# Designing a minibinder for a Fusarium cyanovirin-N domain

The target is a cyanovirin-N domain-containing protein from Fusarium, possibly one domain of it: MHVSSTLLLPLSLVAFSSALRTGCRDGEVAVGTWQTCTLGDPRGGPSCGDLHATIYANDCGMISYSRNEGDICDVDGGWPSGYGLRCDNNNPSIAYTTGGNFGNCYRKGTNCSPIPFTHYYASWCCSRL

The starting binder is a three-helix miniprotein: MSDFERFAREEAEIGIKTPLAFRVFIEMARGELDGYIADFRRLAAAGDDPEEAEETLEDAKGMAALIEEVRERYRRRQ

Co-folded model of the target and the binder:
Amino acid sequence: MHVSSTLLLPLSLVAFSSALRTGCRDGEVAVGTWQTCTLGDPRGGPSCGDLHATIYANDCGMISYSRNEGDICDVDGGWPSGYGLRCDNNNPSIAYTTGGNFGNCYRKGTNCSPIPFTHYYASWCCSRL
Amino acid sequence: MSDFERFAREEAEIGIKTPLAFRVFIEMARGELDGYIADFRRLAAAGDDPEEAEETLEDAKGMAALIEEVRERYRRRQ
Repeated sequence: MHVSSTLLLPLSLVAFSSALRTGCRDGEVAVGTWQTCTLGDPRGGPSCGDLHATIYANDCGMISYSRNEGDICDVDGGWPSGYGLRCDNNNPSIAYTTGGNFGNCYRKGTNCSPIPFTHYYASWCCSRL
Repeated sequence: MSDFERFAREEAEIGIKTPLAFRVFIEMARGELDGYIADFRRLAAAGDDPEEAEETLEDAKGMAALIEEVRERYRRRQ
């Protein structure tokens, strides 16, 4: 029996043709924000809602976000139990998740938005501690 | 470039990637356009604010132009 090389294809990637990625390393998470926007009008311009600090998986899936308004280091609380961010000097330093903590954060900007007007922006990568 | 044009350009880059994203963009923009048309008709019937009626019509024209531009960009990617 010939073992087809097709059996070696990574099944985890089947659903993600032209798929979104944060560009962080394997095992890292991303930190950024999400918000909703509207087109607004041609005379005035767009209208966007409040930012929500967010932790993303490498496939741009949301791990968690704060329900309180605020940019990454401006938000105060609002996270589900076991999730959160610590910031030092207005930069994320630790992302807390129920699956572990992530630190040594570095800037890496990626647009994680899957559809218009629901903006998922990743701006930091953080390594598992 | 105006804030509207810059934002619309950014959203169009997302909106031309997939059929779902395109539908979301077009449905949002159509909703705005329909609102401007309804507002224009109400203002024109009342007749007491011709400047606002004219501005509302210009908003409708701008939204219609955006819709057609994004439709053409989407077709080109197919």

The site centers on two stretches of the target. One, from Cys37 to Cys48, is a loop bearing Leu39, Asp41, Pro42 and Arg43. The other, from Asn111 to His119, includes the nonpolar run of Ile115, Pro116 and Phe117. Every structure and effect on binding described here comes from computation, not experiment. All changes are in the binder, and each mutant is built from and compared with the best design so far.

## The loop around the target's Arg43

Problem: What happens when Asp59 changes to Lys?

Solution: Predicted binding is much weaker. Asp59, on helix 3, forms a salt bridge with the target's Arg43, though it also lies near the like-charged Asp41. Lys may trade that bridge for repulsion, but the mutant cannot be placed reliably enough to tell.

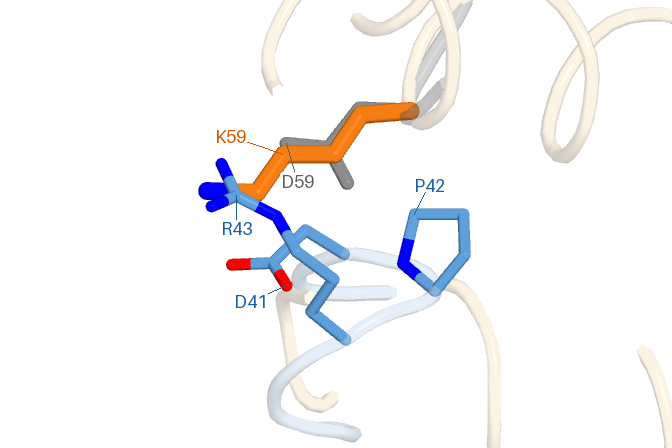
Asp59 to Lys by the target's Asp41, Pro42 and Arg43, with the old side chain gray, the new one orange and target residues blue. Throughout, dashed lines are the polar contacts of just the one model drawn; only those that persist from model to model count as bonds in the text.

Problem: How does the design respond to Glu32 to Arg with Thr56 to Val?

Solution: It ranks better and becomes the best design so far. Glu32, on helix 2, only grazes the target's Gly40, whereas Arg hydrogen-bonds to that backbone, as the binder's Tyr36 ceases to. Arginine is a long-reaching donor, well suited to exposed carbonyls. Position 56 just brushes the target's Arg43 either way, and neither change is tested separately.

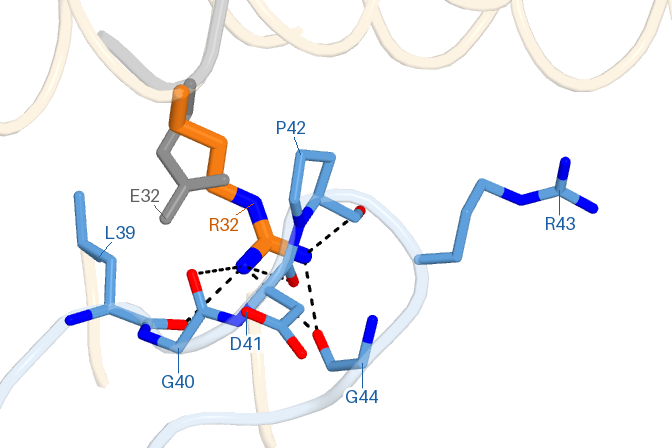
Glu32 to Arg beside the target's loop from Leu39 to Gly44.

Problem: What follows from Phe22 to His together with Tyr36 to Glu?

Solution: The pair is predicted to be strongly deleterious. Both sit on helix 2, where Tyr36 rests against the target's Pro42 and Phe22 has no lasting target contact. No dependable complex emerges, and this mutant cannot show which change is responsible.

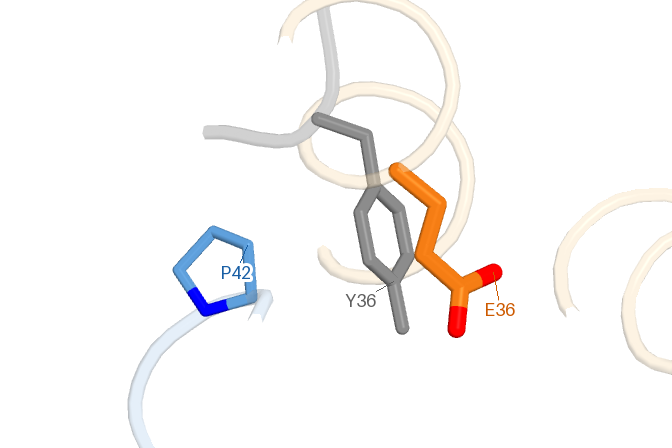
Tyr36 to Glu next to the target's Pro42.

## The target's Phe117 and the neighboring loop

Problem: What is the effect of Glu11 to Ala?

Solution: The mutant ranks far worse. From helix 1, Glu11 hydrogen-bonds to the target's His119 and the backbone of Phe117, and lies against both residues. Ala can make neither bond, and losing this polar anchor probably explains why the binding mode becomes uncertain.

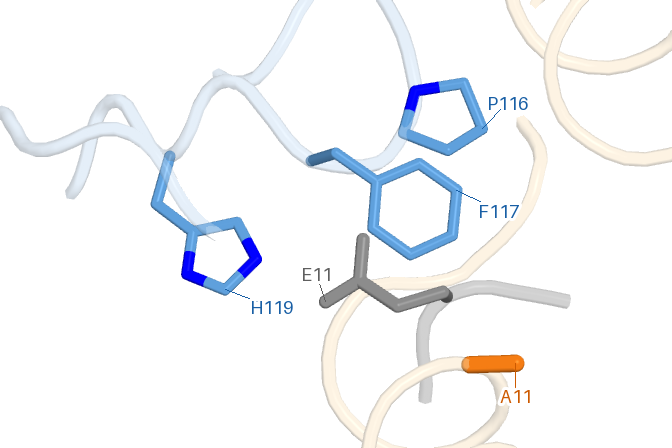
Glu11 to Ala by the target's Pro116, Phe117 and His119.

Problem: How does Asp39 to Glu fare?

Solution: It is computed to be favorable and is carried forward. The binder's Asp39, on helix 2, has no persistent contact, but Glu reaches the target's Arg43. The extra methylene plausibly brings the same negative charge within range of a positive partner.

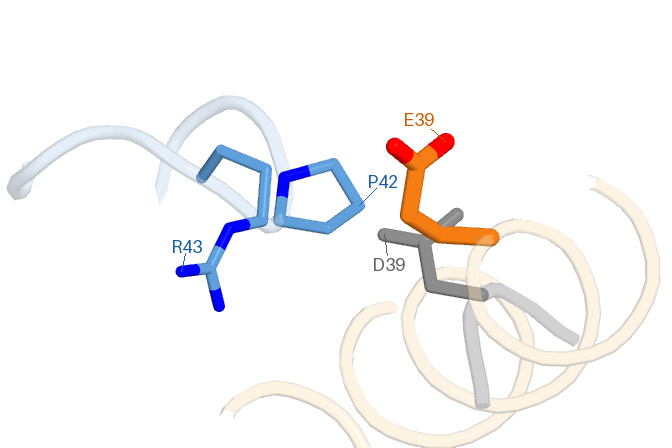
The binder's Asp39 to Glu near the target's Pro42 and Arg43.

Problem: What do Phe25 to Glu and Val56 to Leu do together?

Solution: They underperform badly in silico, leaving no trustworthy pose. Phe25, on helix 2, covers the target's Pro116 and Phe117, while Val56, on helix 3, touches Arg43. Placing a charge against nonpolar rings is the likelier cause, though Leu may contribute.

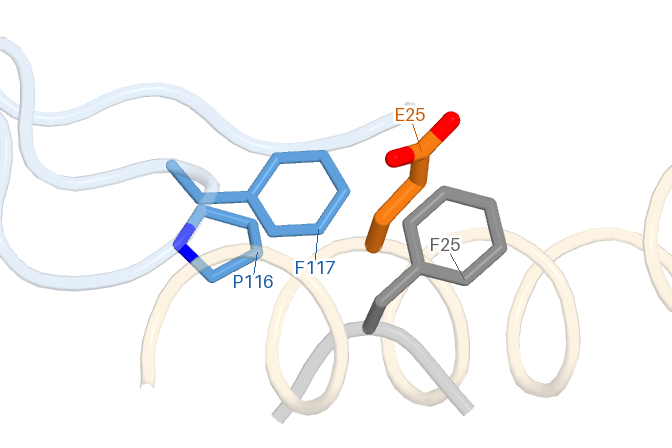
Phe25 to Glu facing the target's Pro116 and Phe117.

Problem: Where does Ala21 to Ser with Gly35 to Val leave the design?

Solution: It ranks much worse. On helix 2, Ala21 nestles against the target's Ile115 and Pro116, and Gly35 skims Pro42. Ser adds polarity to a greasy contact, and branched Val may crowd the helix or the loop. Either could account for the unresolved complex.

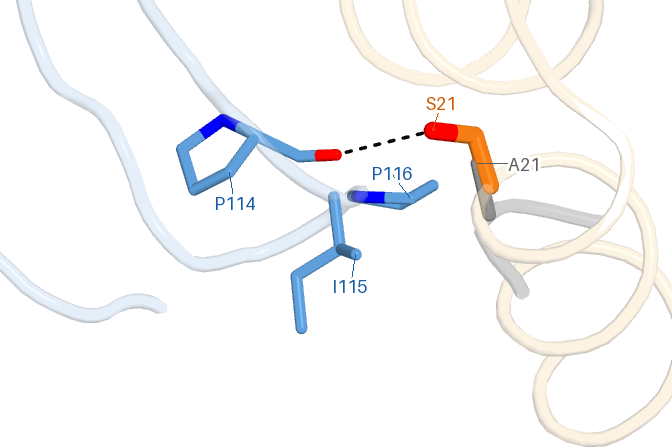
Ala21 to Ser by the target's Pro114, Ile115 and Pro116.

## The binder's first loop and the surface around the target's Leu39

Problem: What comes of Thr18 to Ser?

Solution: Predicted binding is far weaker. Neither residue, in the loop after helix 1, keeps contact with the target. Elsewhere, the binder's Arg32 loses its backbone hydrogen bonds to the target's Leu39 and Asp41, while the binder's Phe4 gains contact with Gly40, Asp41 and Pro42. The effect appears indirect, and the contacts do not reveal how it arises.

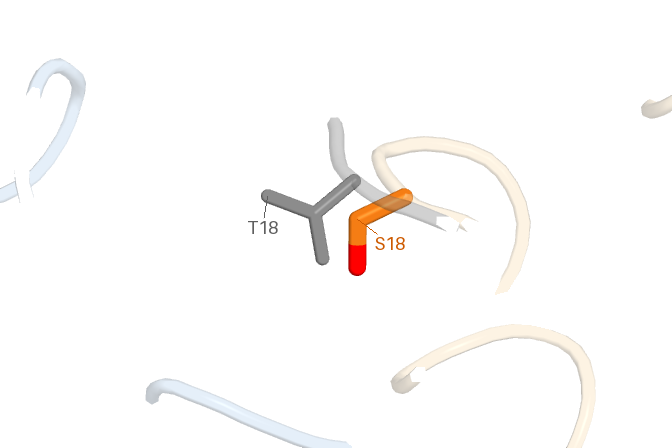
Thr18 to Ser, with no target residue close enough to draw.

Problem: What results from pairing Ala8 to Ile with Asp59 to Lys?

Solution: The pair is predicted to be neutral and is not kept. Ala8, on helix 1, hardly reaches the target's Leu39, while Ile meets both Leu39 and Phe117. Lys59 gives up the salt bridge to the target's Arg43, and the binder's Arg32 loses its bond to Gly40. Added packing may offset these losses, or Glu39 may now make Asp59 less necessary than at the start.

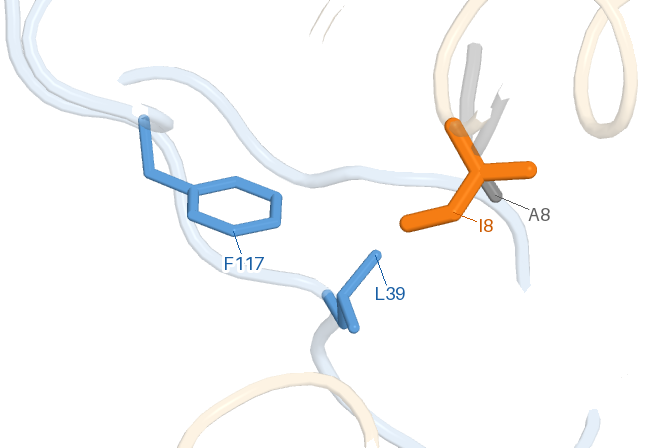
Ala8 to Ile near the target's Leu39 and Phe117.

Problem: What does Phe22 to His do on its own?

Solution: It is computed to be highly unfavorable, with no well-defined complex. Phe22 makes no regular target contact, so the interface offers no explanation, though the ring may support the binder's fold. This change alone could account for the earlier result with Tyr36 to Glu.

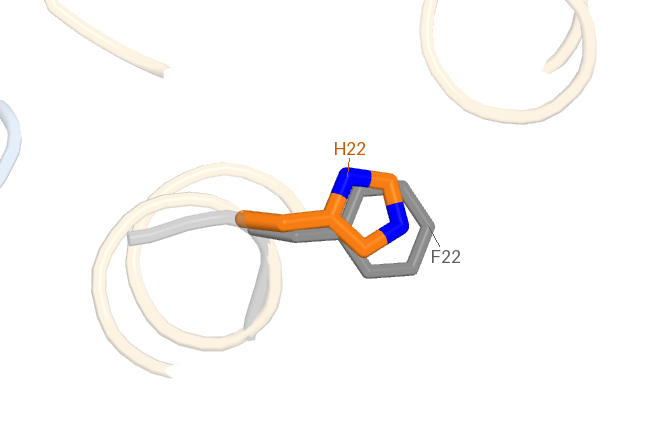
Phe22 to His, with no target residue near enough to show.

Problem: How do Phe4 to Leu and Asp59 to His perform?

Solution: The mutant ranks about the same and is set aside. Leu4, on helix 1, keeps Phe4's contact with the target's Leu39 and adds Pro46, suggesting that an aliphatic group can serve here. His59 drops the bridge to the target's Arg43, and the binder's Arg42 comes near that like charge.

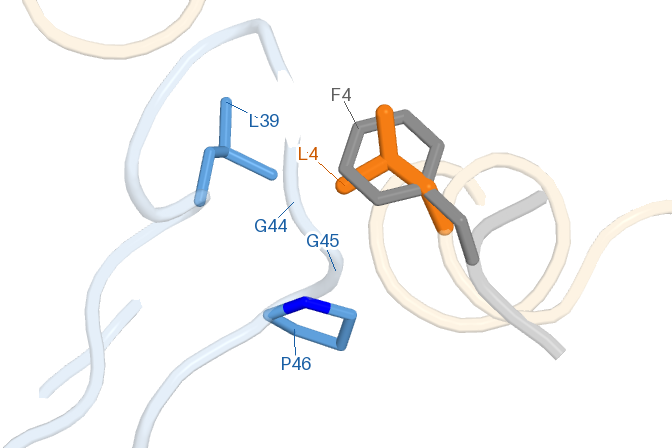
Phe4 to Leu by the target's Leu39, Gly44, Gly45 and Pro46.

Problem: What if Phe4 to Leu accompanies Glu39 to Tyr?

Solution: Predicted binding is much weaker, and the pose is unreliable. Phe4 touches the target's Leu39, and the binder's Glu39 touches Arg43. Since Leu4 was tolerated in the previous mutant, suspicion falls on replacing the acid near Arg43 with a bulky, uncharged ring.

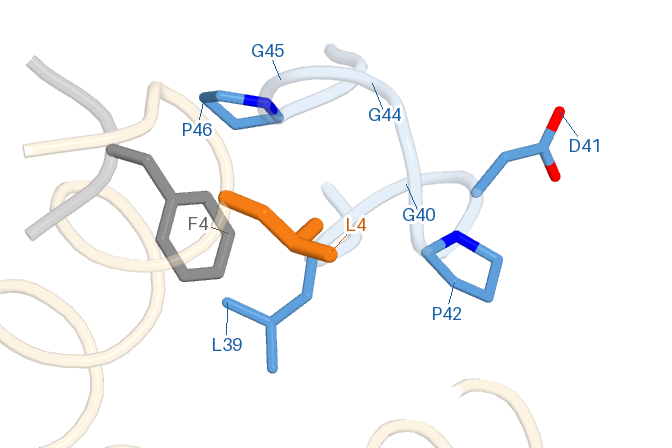
Phe4 to Leu along the target's loop between Leu39 and Pro46.

## Aromatic and charged contacts across the site

Problem: What is the outcome of Phe7 to Met with Arg32 to Gln?

Solution: The combination is predicted to be strongly deleterious. Phe7, on helix 1, spans both target stretches, touching Cys37, Leu39, Pro46, Phe117 and His119. Arg32 by now hydrogen-bonds to the target backbone at Leu39, Gly40, Asp41, Pro42 and Gly44. Met lacks the flat ring and Gln is shorter and neutral, so either might leave the binder without a settled position.

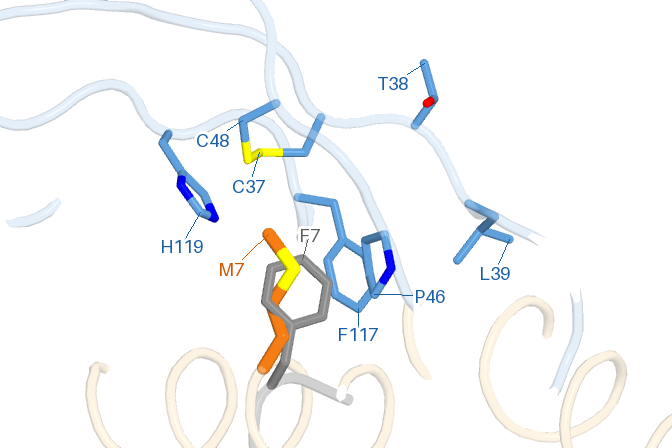
Phe7 to Met among target residues including Cys37, Leu39, Pro46, Phe117 and His119.

Problem: How does Glu55 to Gln compare?

Solution: It is predicted to be neutral, so Glu stays. On helix 3, the salt bridge to the target's Arg43 fades to a glancing contact, while the binder's Phe4 gains contact with Pro46. Other nearby acids may make this bridge dispensable.

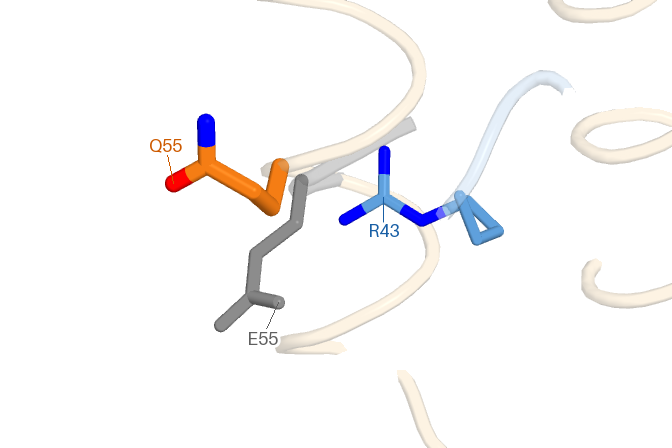
Glu55 to Gln beside the target's Arg43.

Problem: What happens with Phe7 to Ile, Leu20 to Val and Phe25 to Leu?

Solution: The mutant ranks far worse and has no credible pose. Phe7 bridges the two target stretches, Leu20 on helix 2 leans on the target's Ile115, and Phe25 covers Pro116 and Phe117. All the replacements are nonpolar but smaller, suggesting that size and shape matter, though their effects cannot be separated.

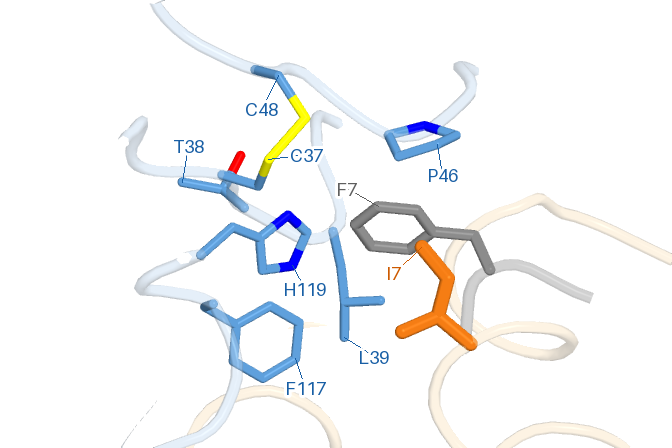
Phe7 to Ile among target residues including Leu39, Pro46, Phe117 and His119.

Problem: What follows from Ser2 to Asp, Glu11 to Gln and Met28 to His?

Solution: Together they underperform greatly in silico, and the docking is uncertain. Ser2 has no stable target contact. Gln11 removes the charge from the hydrogen-bond partner of the target's Phe117 and His119. His28 puts a polar ring where Met meets the target's Thr38 and Phe117. Either of the last two is a plausible cause.

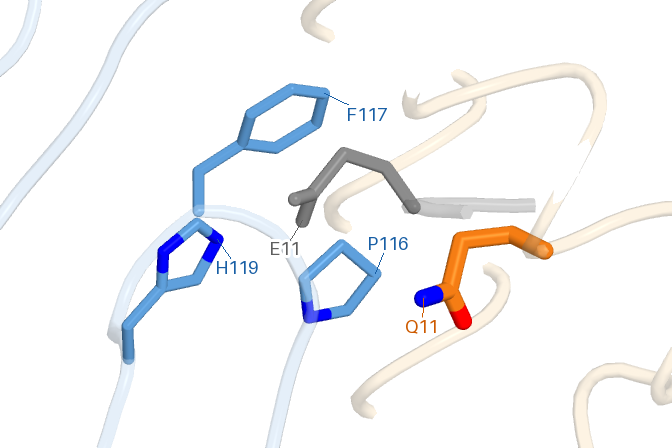
Glu11 to Gln by the target's Pro116, Phe117 and His119.

## The middle of helix 2

Problem: How do Glu27 to Arg, Met28 to Ala and Tyr36 to Glu fare?

Solution: The set is predicted to be beneficial and becomes the best design so far. Position 27 stays off the target. Ala28 keeps contact with the target's Phe117 but loses Thr38, and Glu36 touches Pro42 as Tyr did. These contacts do not explain the gain, but they suggest that neither 28 nor 36 needs a large nonpolar group.

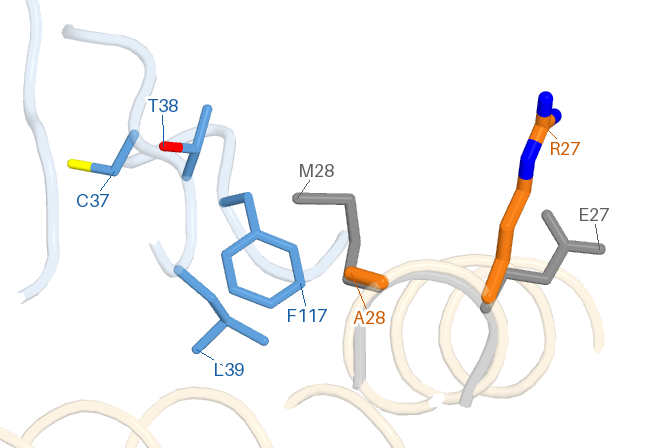
Met28 to Ala and Glu27 to Arg, with the target's Cys37, Thr38, Leu39 and Phe117.

Problem: What do Phe7 to Gln and Ala28 to Ile produce?

Solution: The pair is computed to be very unfavorable, with no convincing complex. Gln puts an amide where Phe7 meets the target's largely nonpolar Leu39, Pro46 and Phe117. Ile adds branching where Ala28 touches Phe117 and may fit poorly, although the longer, flexible Met was accommodated.

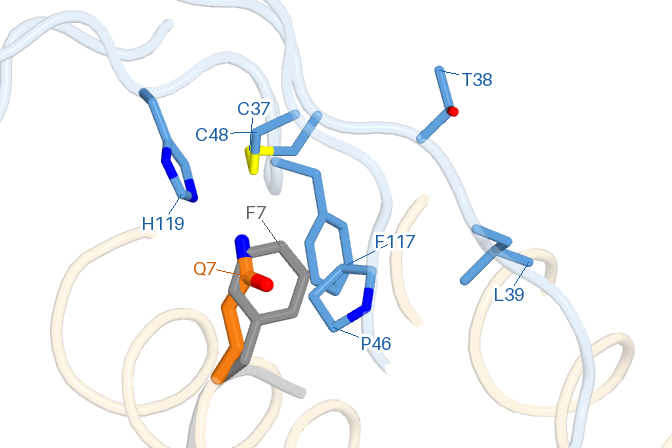
Phe7 to Gln among target residues including Cys37, Leu39, Pro46 and Phe117.

Problem: What is the effect of Arg32 to Met?

Solution: Predicted binding is far weaker, and the binder cannot be positioned with confidence. Met might mimic Arg's packing against the target's Leu39 and Pro42, but its side chain cannot donate hydrogen bonds to the loop backbone. This single change suggests that the guanidinium group is what matters.

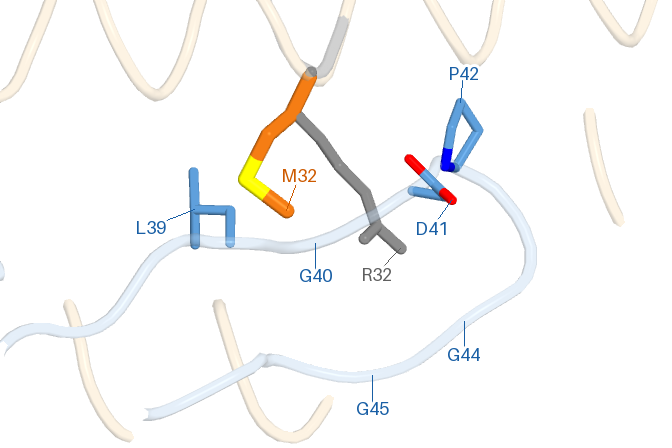
Arg32 to Met by the target's Leu39, Gly40, Asp41, Pro42, Gly44 and Gly45.

## The whole interface

The best design overall carries Glu27 to Arg, Met28 to Ala, Glu32 to Arg, Tyr36 to Glu, Asp39 to Glu and Thr56 to Val. It ranks far better than the start, and its interface is predicted with confidence.

Its sequence is: MSDFERFAREEAEIGIKTPLAFRVFIRAARGRLDGEIAEFRRLAAAGDDPEEAEEVLEDAKGMAALIEEVRERYRRRQ

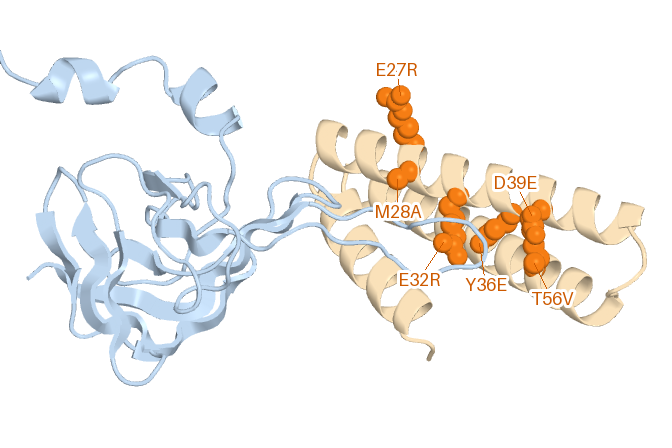
The final complex, with the target pale blue, the binder pale orange and side chains that differ from the start as orange spheres.

The predictions favor a nonpolar center held by polar anchors. The binder's Phe7 joins the target's two stretches, while Ile14, Leu20, Ala21, Val24, Phe25 and Ala28 cover the target's Ile115, Pro116 and Phe117. Position 4 appears to accept Phe or Leu against the target's Leu39. The best-supported anchors are Glu11, bonding to the target's His119 and Phe117 backbone, and Arg32, donating to the backbone of the Leu39 to Gly44 loop.

The predictions also favor acids near the target's Arg43, which finally forms salt bridges with the binder's Glu39 and Glu52. The bridges from binder positions 55 and 59 seem expendable once Arg32 and Glu39 are present.

They disfavor stripping the polar groups from Glu11 or Arg32. They also weigh against replacing Phe7 or Phe25 and adding polarity against the nonpolar patch, although that evidence comes from combined changes. Even Thr18 and Phe22, away from the target, are best left in place, since a single change at either sharply weakens predicted binding.